Engineer: The target is 7,8-dihydroneopterin aldolase, a folate biosynthesis enzyme from Actinomycetota. Its site spans helices, loops and a strand, and the binder is a nanobody.

Target: MTQKIQIKGLRVYGYHGVMEHERDEGQYFIIDASIKVDAKRASSTDDISNTVSYAEIAQLIADNVRHNPVNLLETLAQRIADEVLLAARPWAKSVKITVSKPDAPIDLYFDTVAVTAKAKRQS

Starting binder: QVQLVESGGGLVQAGGSLRLSCAASGSISSINQMGWYRQAPGKERELVAAIIGEIFTLYADSVKGRFTISRDNAKNTVYLQMNSLKPEDTAVYYCNFDTLTRESDYLDDDEYWGKGTPVTVSS

Computed backbone of the complex, before any changes:
Amino acid sequence: MTQKIQIKGLRVYGYHGVMEHERDEGQYFIIDASIKVDAKRASSTDDISNTVSYAEIAQLIADNVRHNPVNLLETLAQRIADEVLLAARPWAKSVKITVSKPDAPIDLYFDTVAVTAKAKRQS
Amino acid sequence: QVQLVESGGGLVQAGGSLRLSCAASGSISSINQMGWYRQAPGKERELVAAIIGEIFTLYADSVKGRFTISRDNAKNTVYLQMNSLKPEDTAVYYCNFDTLTRESDYLDDDEYWGKGTPVTVSS
């Protein structure tokens, strides 16, 4: 059955959002990533030096959030998921990315905004 | 249909430099990875360098500091600048282009390879 690799609580400063202060001042984003491993692909490669490590995946995510601001959280989450799936093609089956804005101001009805996006291979 | 055309290989003395290029023709989605792999006689194909999206780069440990990957998005061309070449770098170098196209709830992934360009580094 498929194993998972998880990166939780990756905190990265970025300038995504529609509001002027979000674009000008920025804020921290929290990224959670879950990558389902394809055991068939992982078992066919003995040389781990030819595979992308989870540390490199974390750096890819951080770089994605640091650059090229977008308006919507779902756009950011989907871009991260797609790029992570590309980077992990040798062993990954699917990627789930959740992006949170923990410092967003809120009223009495909700605390934060979070969006989840998925990328999965056609097979 | 994407076609890849590689150039820049050949024979060079140890310590020398070569610049490989690979141009991709055809319709290409914005979600892509371009890279270089190599295969020495009797060995398996291994990753040399890759660019994922616009900014994230990966290098094999054996080439870090000596090789630089870059891309020209306007020409859909990826380059590999190879400096301080060693006899151990002798191999056939293959251009690789991976792309994702969204099909409903799934990504349709396509993988393209060049025919290879031989590089020989003499001592």
């Amino acid at each position: 059955m498929t194993q998972k690799i998880q990166i939780k609580g990756l905190r990265v400063y970025g300038y995504h959002g529609v509001m002027e202060h979000e674009r000008d001042e920025g804020q921290y984003f929290i990224i959670d990533a879950s990558i389902k491993v394809d055991a068939k692909r992982a078992s066919s490669t003995d040389d781990i030096s030819n595979t992308v490590s989870y540390a490199e995946i974390a750096q890819l995510i951080a770089d994605n959030v640091r650059h090229n601001p977008v308006n919507l959280l779902e756009t950011l989450a989907q871009r991260i998921a797609d790029e992570v799936l590309l980077a992990a093609r040798p062993w990954a089956k699917s990627v789930k990315i959740t992006v949170s804005k923990p410092d967003a101001p809120i009223d009495l009805y909700f605390d934060t905004v979070a969006v989840t996006a998925k990328a999965k291979r056609q097979s | 249909q994407v076609q890849l055309v590689e150039s820049g290989g050949g024979l060079v003395q140890a310590g020398g430099s070569l610049r490989l290029s690979c141009a991709a023709s055809g319709s290409i989605s914005s979600i892509n990875q371009m890279g270089w792999y190599r295969q020495a006689p009797g060995k398996e194909r291994e990753l040399v360098a890759a660019i994922i999206g616009e900014i994230f780069t990966l290098y094999a440990d054996s080439v870090k500091g000596r090789f630089t990957i870059s891309r020209d998005n306007a020409k859909n061309t990826v380059y590999l600048q190879m400096n301080s070449l060693k006899p151990e770098d002798t191999a056939v170098y293959y251009c690789n282009f991976d792309t994702l196209t969204r099909e409903s709830d799934y990504l349709d992934d396509d993988e393209y390879w060049g025919k290879g360009t031989p590089v020989t580094v003499s001592s």

Analyst: Every structure and binding outcome here is computed, not measured. Numbering is sequential along each chain, with no antibody scheme.

Engineer: The starting binder is our working design. What does Ile52→Leu/Leu100→Phe do to it?

Analyst: Ile52 in CDR2 rests against target Leu60 and Ala87, and Leu100 in CDR3 against target Leu86. The pair is predicted to destabilize the complex. No reliable pose emerges, and either edit could be responsible.

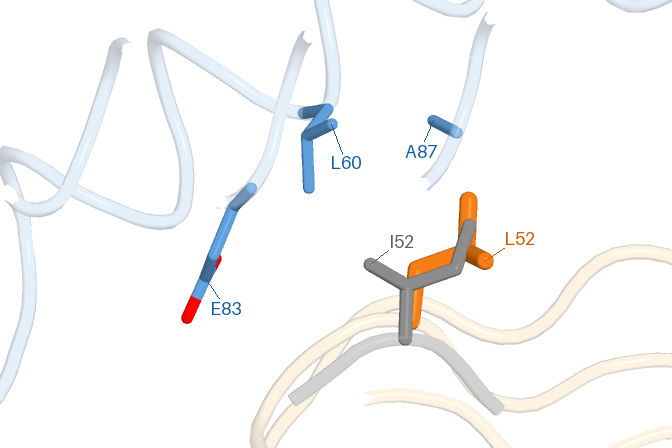
Ile52→Leu overlaid on the earlier pose, with the old side chain gray, the new one orange, and target Leu60, Glu83 and Ala87 blue. Throughout, dashed lines are the polar contacts of just the one model drawn; the text counts only contacts that most of the models share.

Engineer: What about Asp98→Lys/Asp109→Ser, in CDR3?

Analyst: Both aspartates form salt bridges with target Arg89, and Asp109 also with Arg121. Predicted binding is about the same, so the edits are not kept. Both new residues graze target Leu86, and binder Asp105 gains a backbone hydrogen bond to target Lys120, which may help offset the lost bridges.

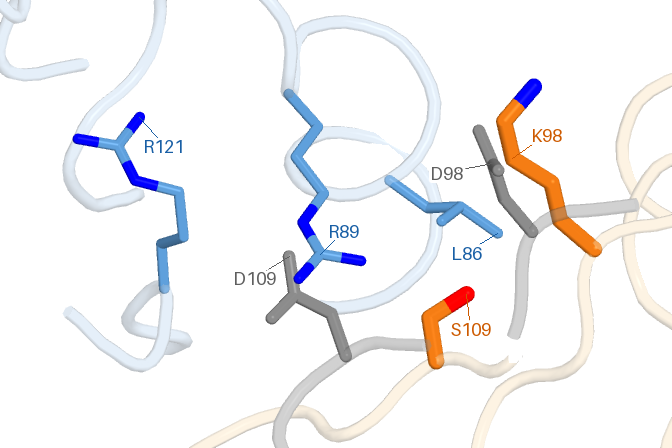
Asp98→Lys/Asp109→Ser with target Leu86, Arg89 and Arg121.

Engineer: And Gly53→Ala?

Analyst: This CDR2 glycine only brushes target Glu83. With alanine, predicted binding is weaker and the binder's placement is uncertain. The loop may need glycine's backbone freedom, or lack room for a methyl group.

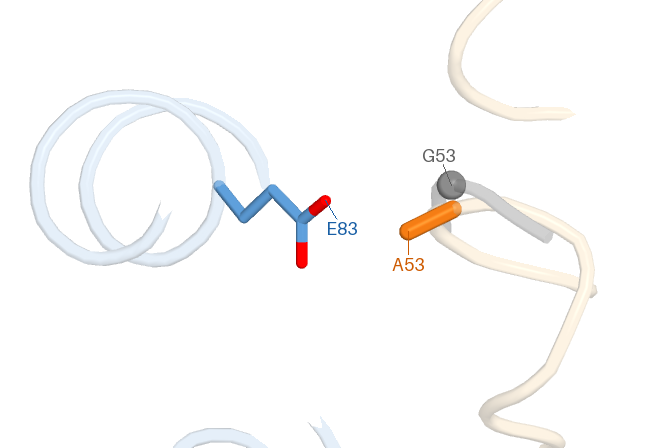
Gly53→Ala beside target Glu83.

Engineer: How does Leu58→Gln/Tyr106→Lys fare?

Analyst: Leu58 in CDR2 contacts target Glu56, while Tyr106 in CDR3 lies against target Lys120 and Gln122. This variant is predicted to destabilize the complex, and has no dependable pose. A lysine beside Lys120 could be repelled, but the effects of the edits cannot be separated.

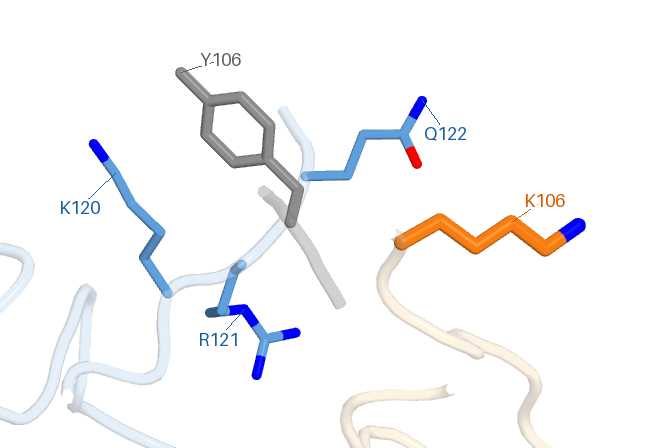
Tyr106→Lys overlaid on the earlier pose, with target Lys120, Arg121 and Gln122.

Engineer: What does Leu100→Phe do alone?

Analyst: It replaces the leucine lying against target Leu86, and predicted binding is weaker. There is no trustworthy pose to inspect, but a rigid aromatic ring may be too bulky for this spot.

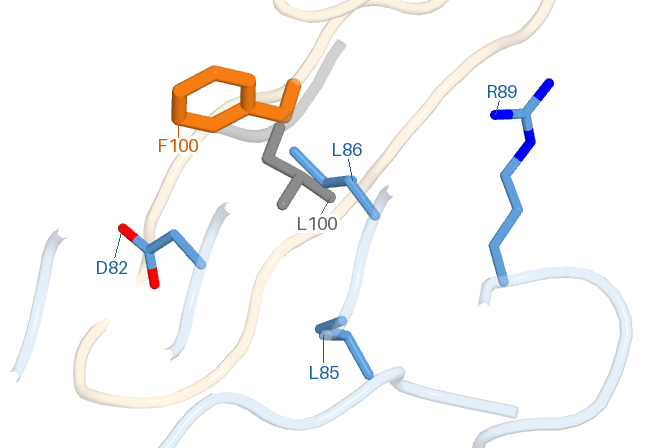
Leu100→Phe among target Asp82, Leu85, Leu86 and Arg89.

Engineer: What happens with Ile55→Asn?

Analyst: Ile55 in CDR2 sits against target Asp63 and His67. Asparagine is predicted to destabilize the complex. Its contacts are unresolved, but as it is similar in size, the loss of nonpolar surface is a plausible cause.

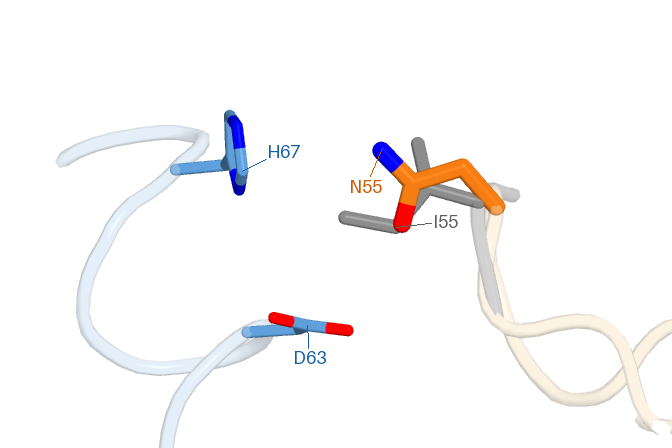
Ile55→Asn overlaid on the earlier pose, with target Asp63 and His67.

Engineer: And Ile52→Leu/Asp98→Ser?

Analyst: Ile52 contacts target Leu60 and Ala87, and Asp98 pairs with target Arg89. Predicted binding hardly changes, and the working design stays. Leu52 makes looser contact, while Ser98 meets target Leu86 and hydrogen-bonds to Arg89. The binder does not seem to need a negative charge at 98.

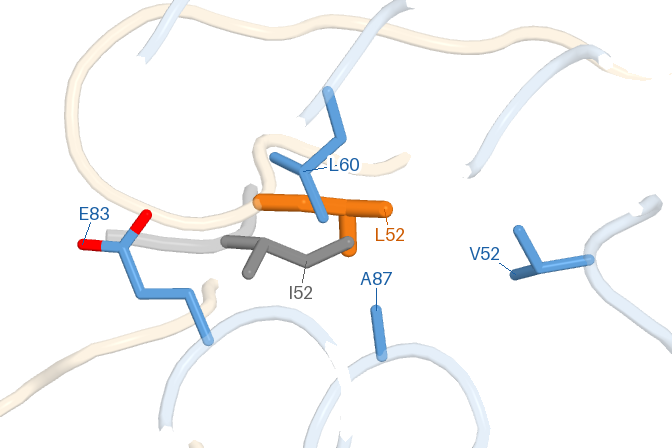
Ile52→Leu with target Val52, Leu60, Glu83 and Ala87.

Engineer: What comes of Phe56→Thr/Thr99→Asp?

Analyst: Phe56 in CDR2 spreads across target Glu56, Gln59, Leu60 and Asp63, whereas Thr99 in CDR3 scarcely reaches target Arg89. Predicted binding weakens, with no clear pose. Losing the ring's broad coverage could explain it, though the new aspartate may contribute.

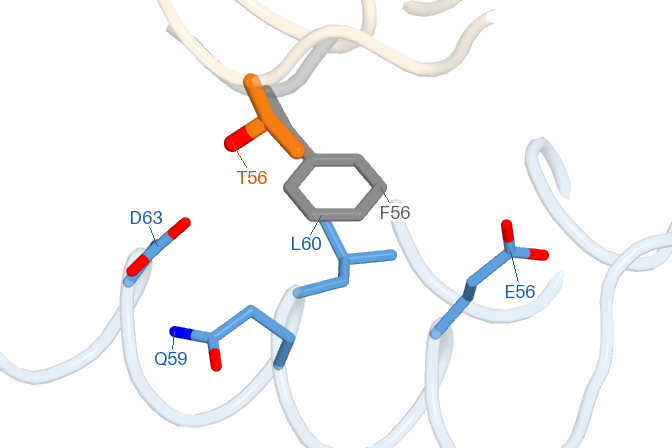
Phe56→Thr overlaid on the earlier pose, with target Glu56, Gln59, Leu60 and Asp63.

Engineer: How about Arg102→Ala?

Analyst: This CDR3 arginine leans on target Gln78 and forms a salt bridge with Asp82. The edit is predicted to destabilize the complex. The pose is uncertain, but alanine has neither the reach nor the charge, so both interactions are presumably lost.

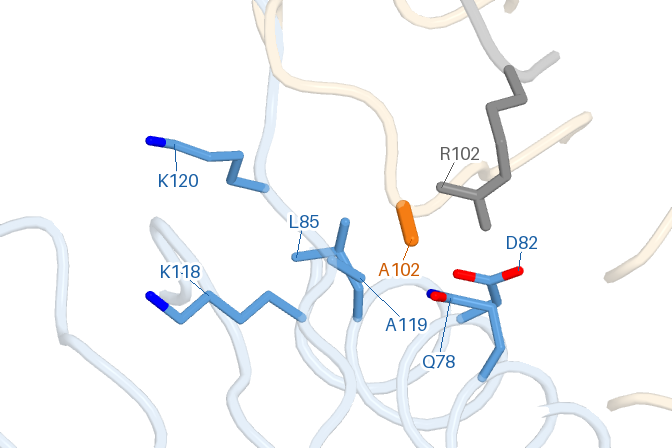
Arg102→Ala overlaid on the earlier pose, with target residues including Gln78 and Asp82.

Engineer: What does Leu58→Lys do?

Analyst: Leu58 lies against target Glu56. Predicted binding is stronger with lysine, and this becomes the working design. Lys58 keeps that contact, adds a salt bridge to Glu56 and hydrogen-bonds to the backbone of target Thr51. Its carbon chain probably stands in for leucine while its charged tip complements the acid.

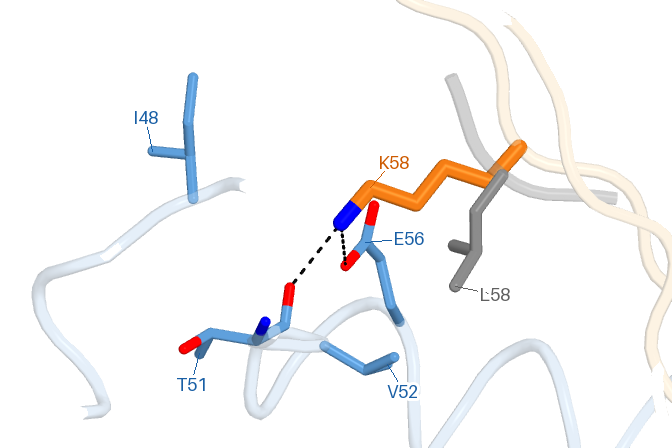
Leu58→Lys with target Ile48, Thr51, Val52 and Glu56.

Engineer: And Ile31→Lys?

Analyst: Ile31 in CDR1 rests on target Asp82. Predicted binding is far weaker, and no reliable pose remains. A nearby acid does not guarantee a useful salt bridge: lysine may be costly to bury here, or be repelled by binder Arg102, which already pairs with Asp82.

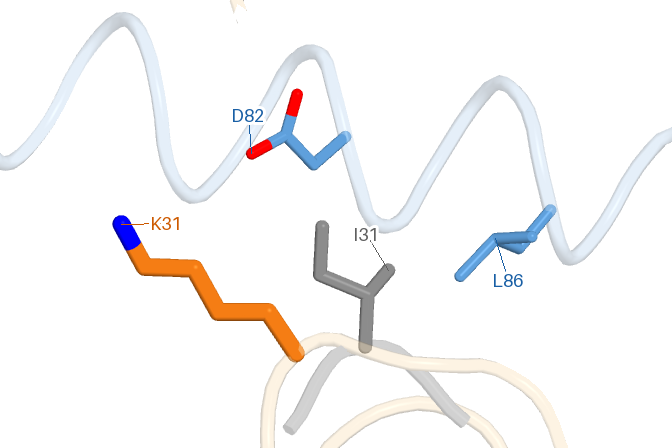
Ile31→Lys with target Asp82 and Leu86.

Engineer: What about Asp98→Ile?

Analyst: Asp98 has its salt bridge to target Arg89. Isoleucine is predicted to stabilize the complex greatly, and joins Lys58 in the working design. It fits against target Leu86 as well as Arg89, suggesting that covering this nonpolar patch is worth more than the charge pair. Elsewhere, binder Asp105 gains a backbone hydrogen bond to target Lys120, while binder Ile31 leaves target Asp82, and binder Glu54 and Lys58 lose hydrogen bonds.

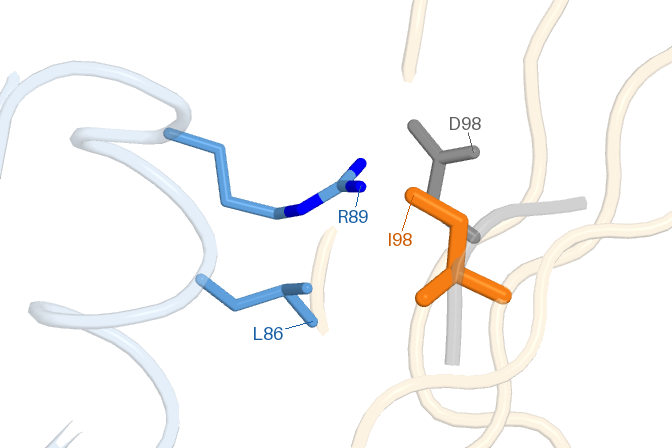
Asp98→Ile with target Leu86 and Arg89.

Engineer: How does Ile98→Ala compare?

Analyst: It shortens the side chain lying on target Leu86 and Arg89, and predicted binding is much weaker, so Ile98 stays. Alanine hardly reaches either residue. The benefit of isoleucine therefore seems to come from filling the space, beyond simply removing a charge.

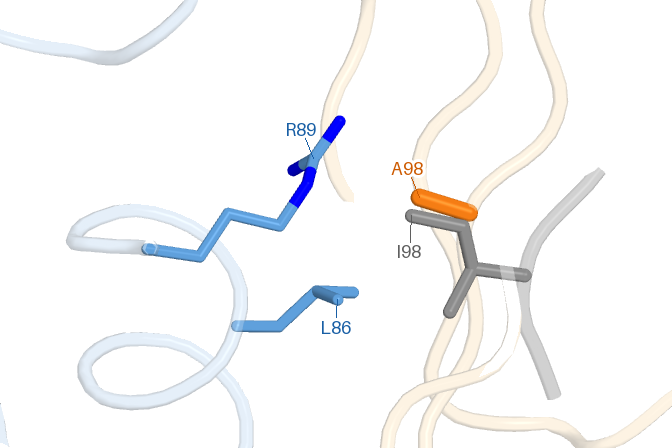
Ile98→Ala with target Leu86 and Arg89.

Engineer: What happens with Gln33→Tyr?

Analyst: Gln33 in CDR1 makes only glancing contact with target Leu86. Predicted binding is essentially unchanged, and the edit is not adopted. Tyrosine skims the same residue, apparently adding little.

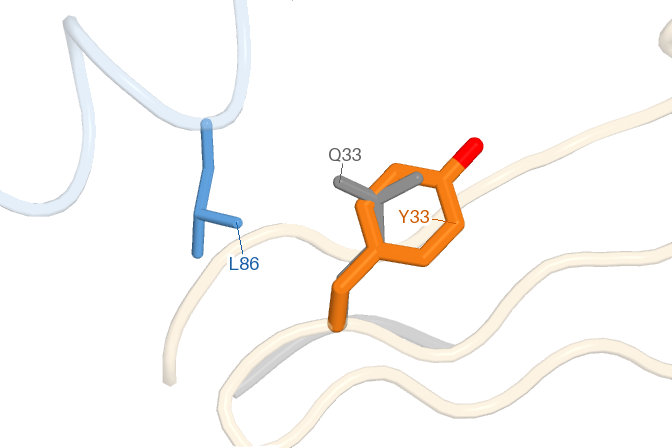
Gln33→Tyr beside target Leu86.

Engineer: And Gln33→Tyr/Asp109→Leu?

Analyst: Gln33 grazes target Leu86, and Asp109 forms a salt bridge with target Arg89. Together the edits are predicted to stabilize the complex, and both enter the working design. Leu109 settles on Leu86 and Tyr33 now lies against Arg89, which loses its salt bridge to binder Glu111. Since tyrosine alone changes little, leucine seems to make the difference, though it may need tyrosine alongside it.

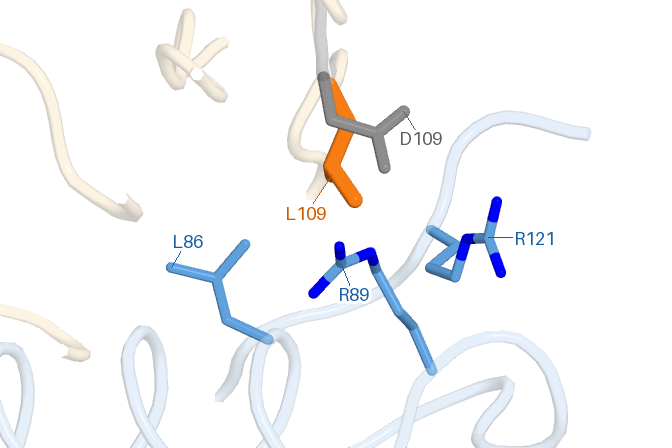
Asp109→Leu with target Leu86, Arg89 and Arg121.

Engineer: What does Glu54→Gln do?

Analyst: Glu54 in CDR2 lightly touches target Asn68 and Glu83. Predicted binding stays level, so glutamate remains. Glutamine's contacts are just as faint, which suggests that charge matters little here.

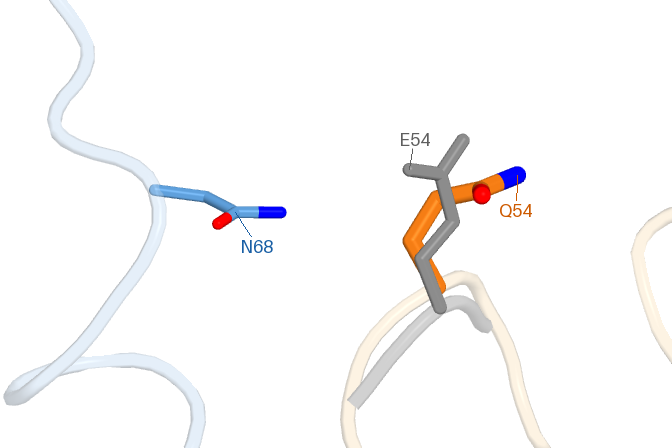
Glu54→Gln beside target Asn68.

Engineer: How about Tyr33→Arg/Tyr106→Leu?

Analyst: Tyr33 contacts target Arg89, and Tyr106 target Lys120 and Gln122. The pair is predicted to destabilize the complex severely. Arg33 brings positive charge close to Arg89, while Leu106 keeps Lys120 but loses Gln122. Either change could be costly.

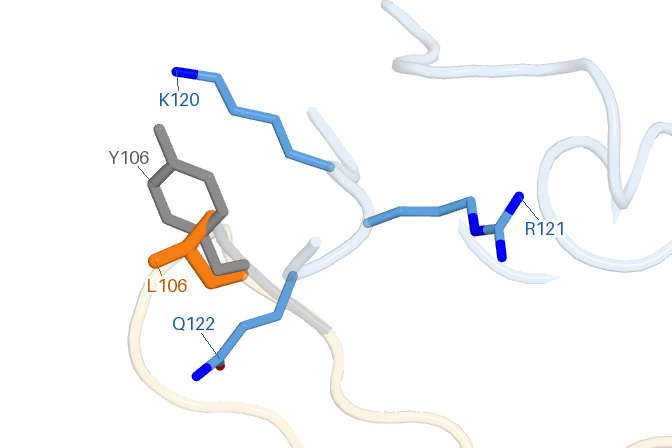
Tyr106→Leu with target Lys120, Arg121 and Gln122.

Engineer: And Tyr33→Arg by itself?

Analyst: It replaces the ring resting on target Arg89, and predicted binding is far weaker. The arginines again sit close together, making repulsion the likely cause. This edit suffices for a large loss, so the effect of leucine at 106 remains unknown.

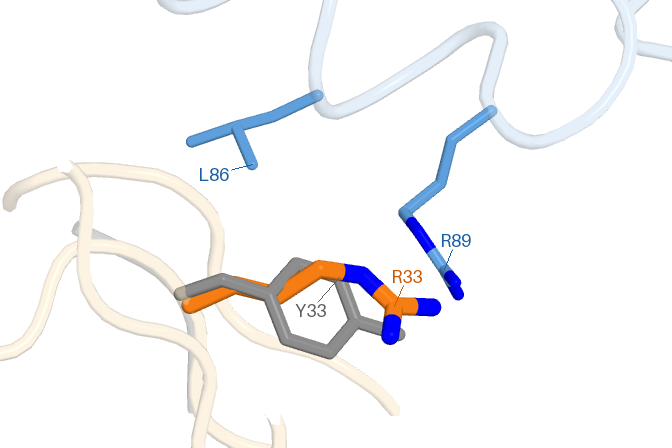
Tyr33→Arg with target Leu86 and Arg89.

Engineer: Which design comes out best overall?

Analyst: The one carrying Gln33→Tyr/Leu58→Lys/Asp98→Ile/Asp109→Leu. Its predicted binding is far stronger than the starting binder's, and its interface is modelled with confidence.

Final binder: QVQLVESGGGLVQAGGSLRLSCAASGSISSINYMGWYRQAPGKERELVAAIIGEIFTKYADSVKGRFTISRDNAKNTVYLQMNSLKPEDTAVYYCNFITLTRESDYLDLDEYWGKGTPVTVSS

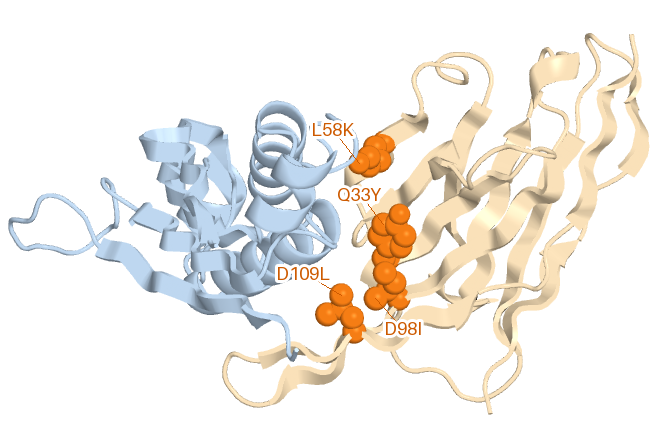
The whole final complex, with the target pale blue, the binder pale orange and side chains that differ from the start as orange spheres.

Engineer: What does this target want from a binder?

Analyst: The predictions favor nonpolar cover around target Leu86 and Arg89, from aliphatic side chains at binder positions 98, 100 and 109, accompanied by tyrosine at 33. They favor positive charge where it can reach a target acid, as Lys58 does with Glu56 and Arg102 with Asp82. In CDR2, hydrophobic Ile52, Ile55 and Phe56 lie across the target's helices. In CDR3, Asp105 and Leu107 make backbone hydrogen bonds along the target stretch from Lys120 to Gln122, with Tyr106 lying against it.

The predictions disfavor arginine at binder position 33, lysine at 31, alanine at 98 or 102, and polar asparagine at 55. They also argue against added bulk, such as alanine for Gly53 or phenylalanine for Leu100.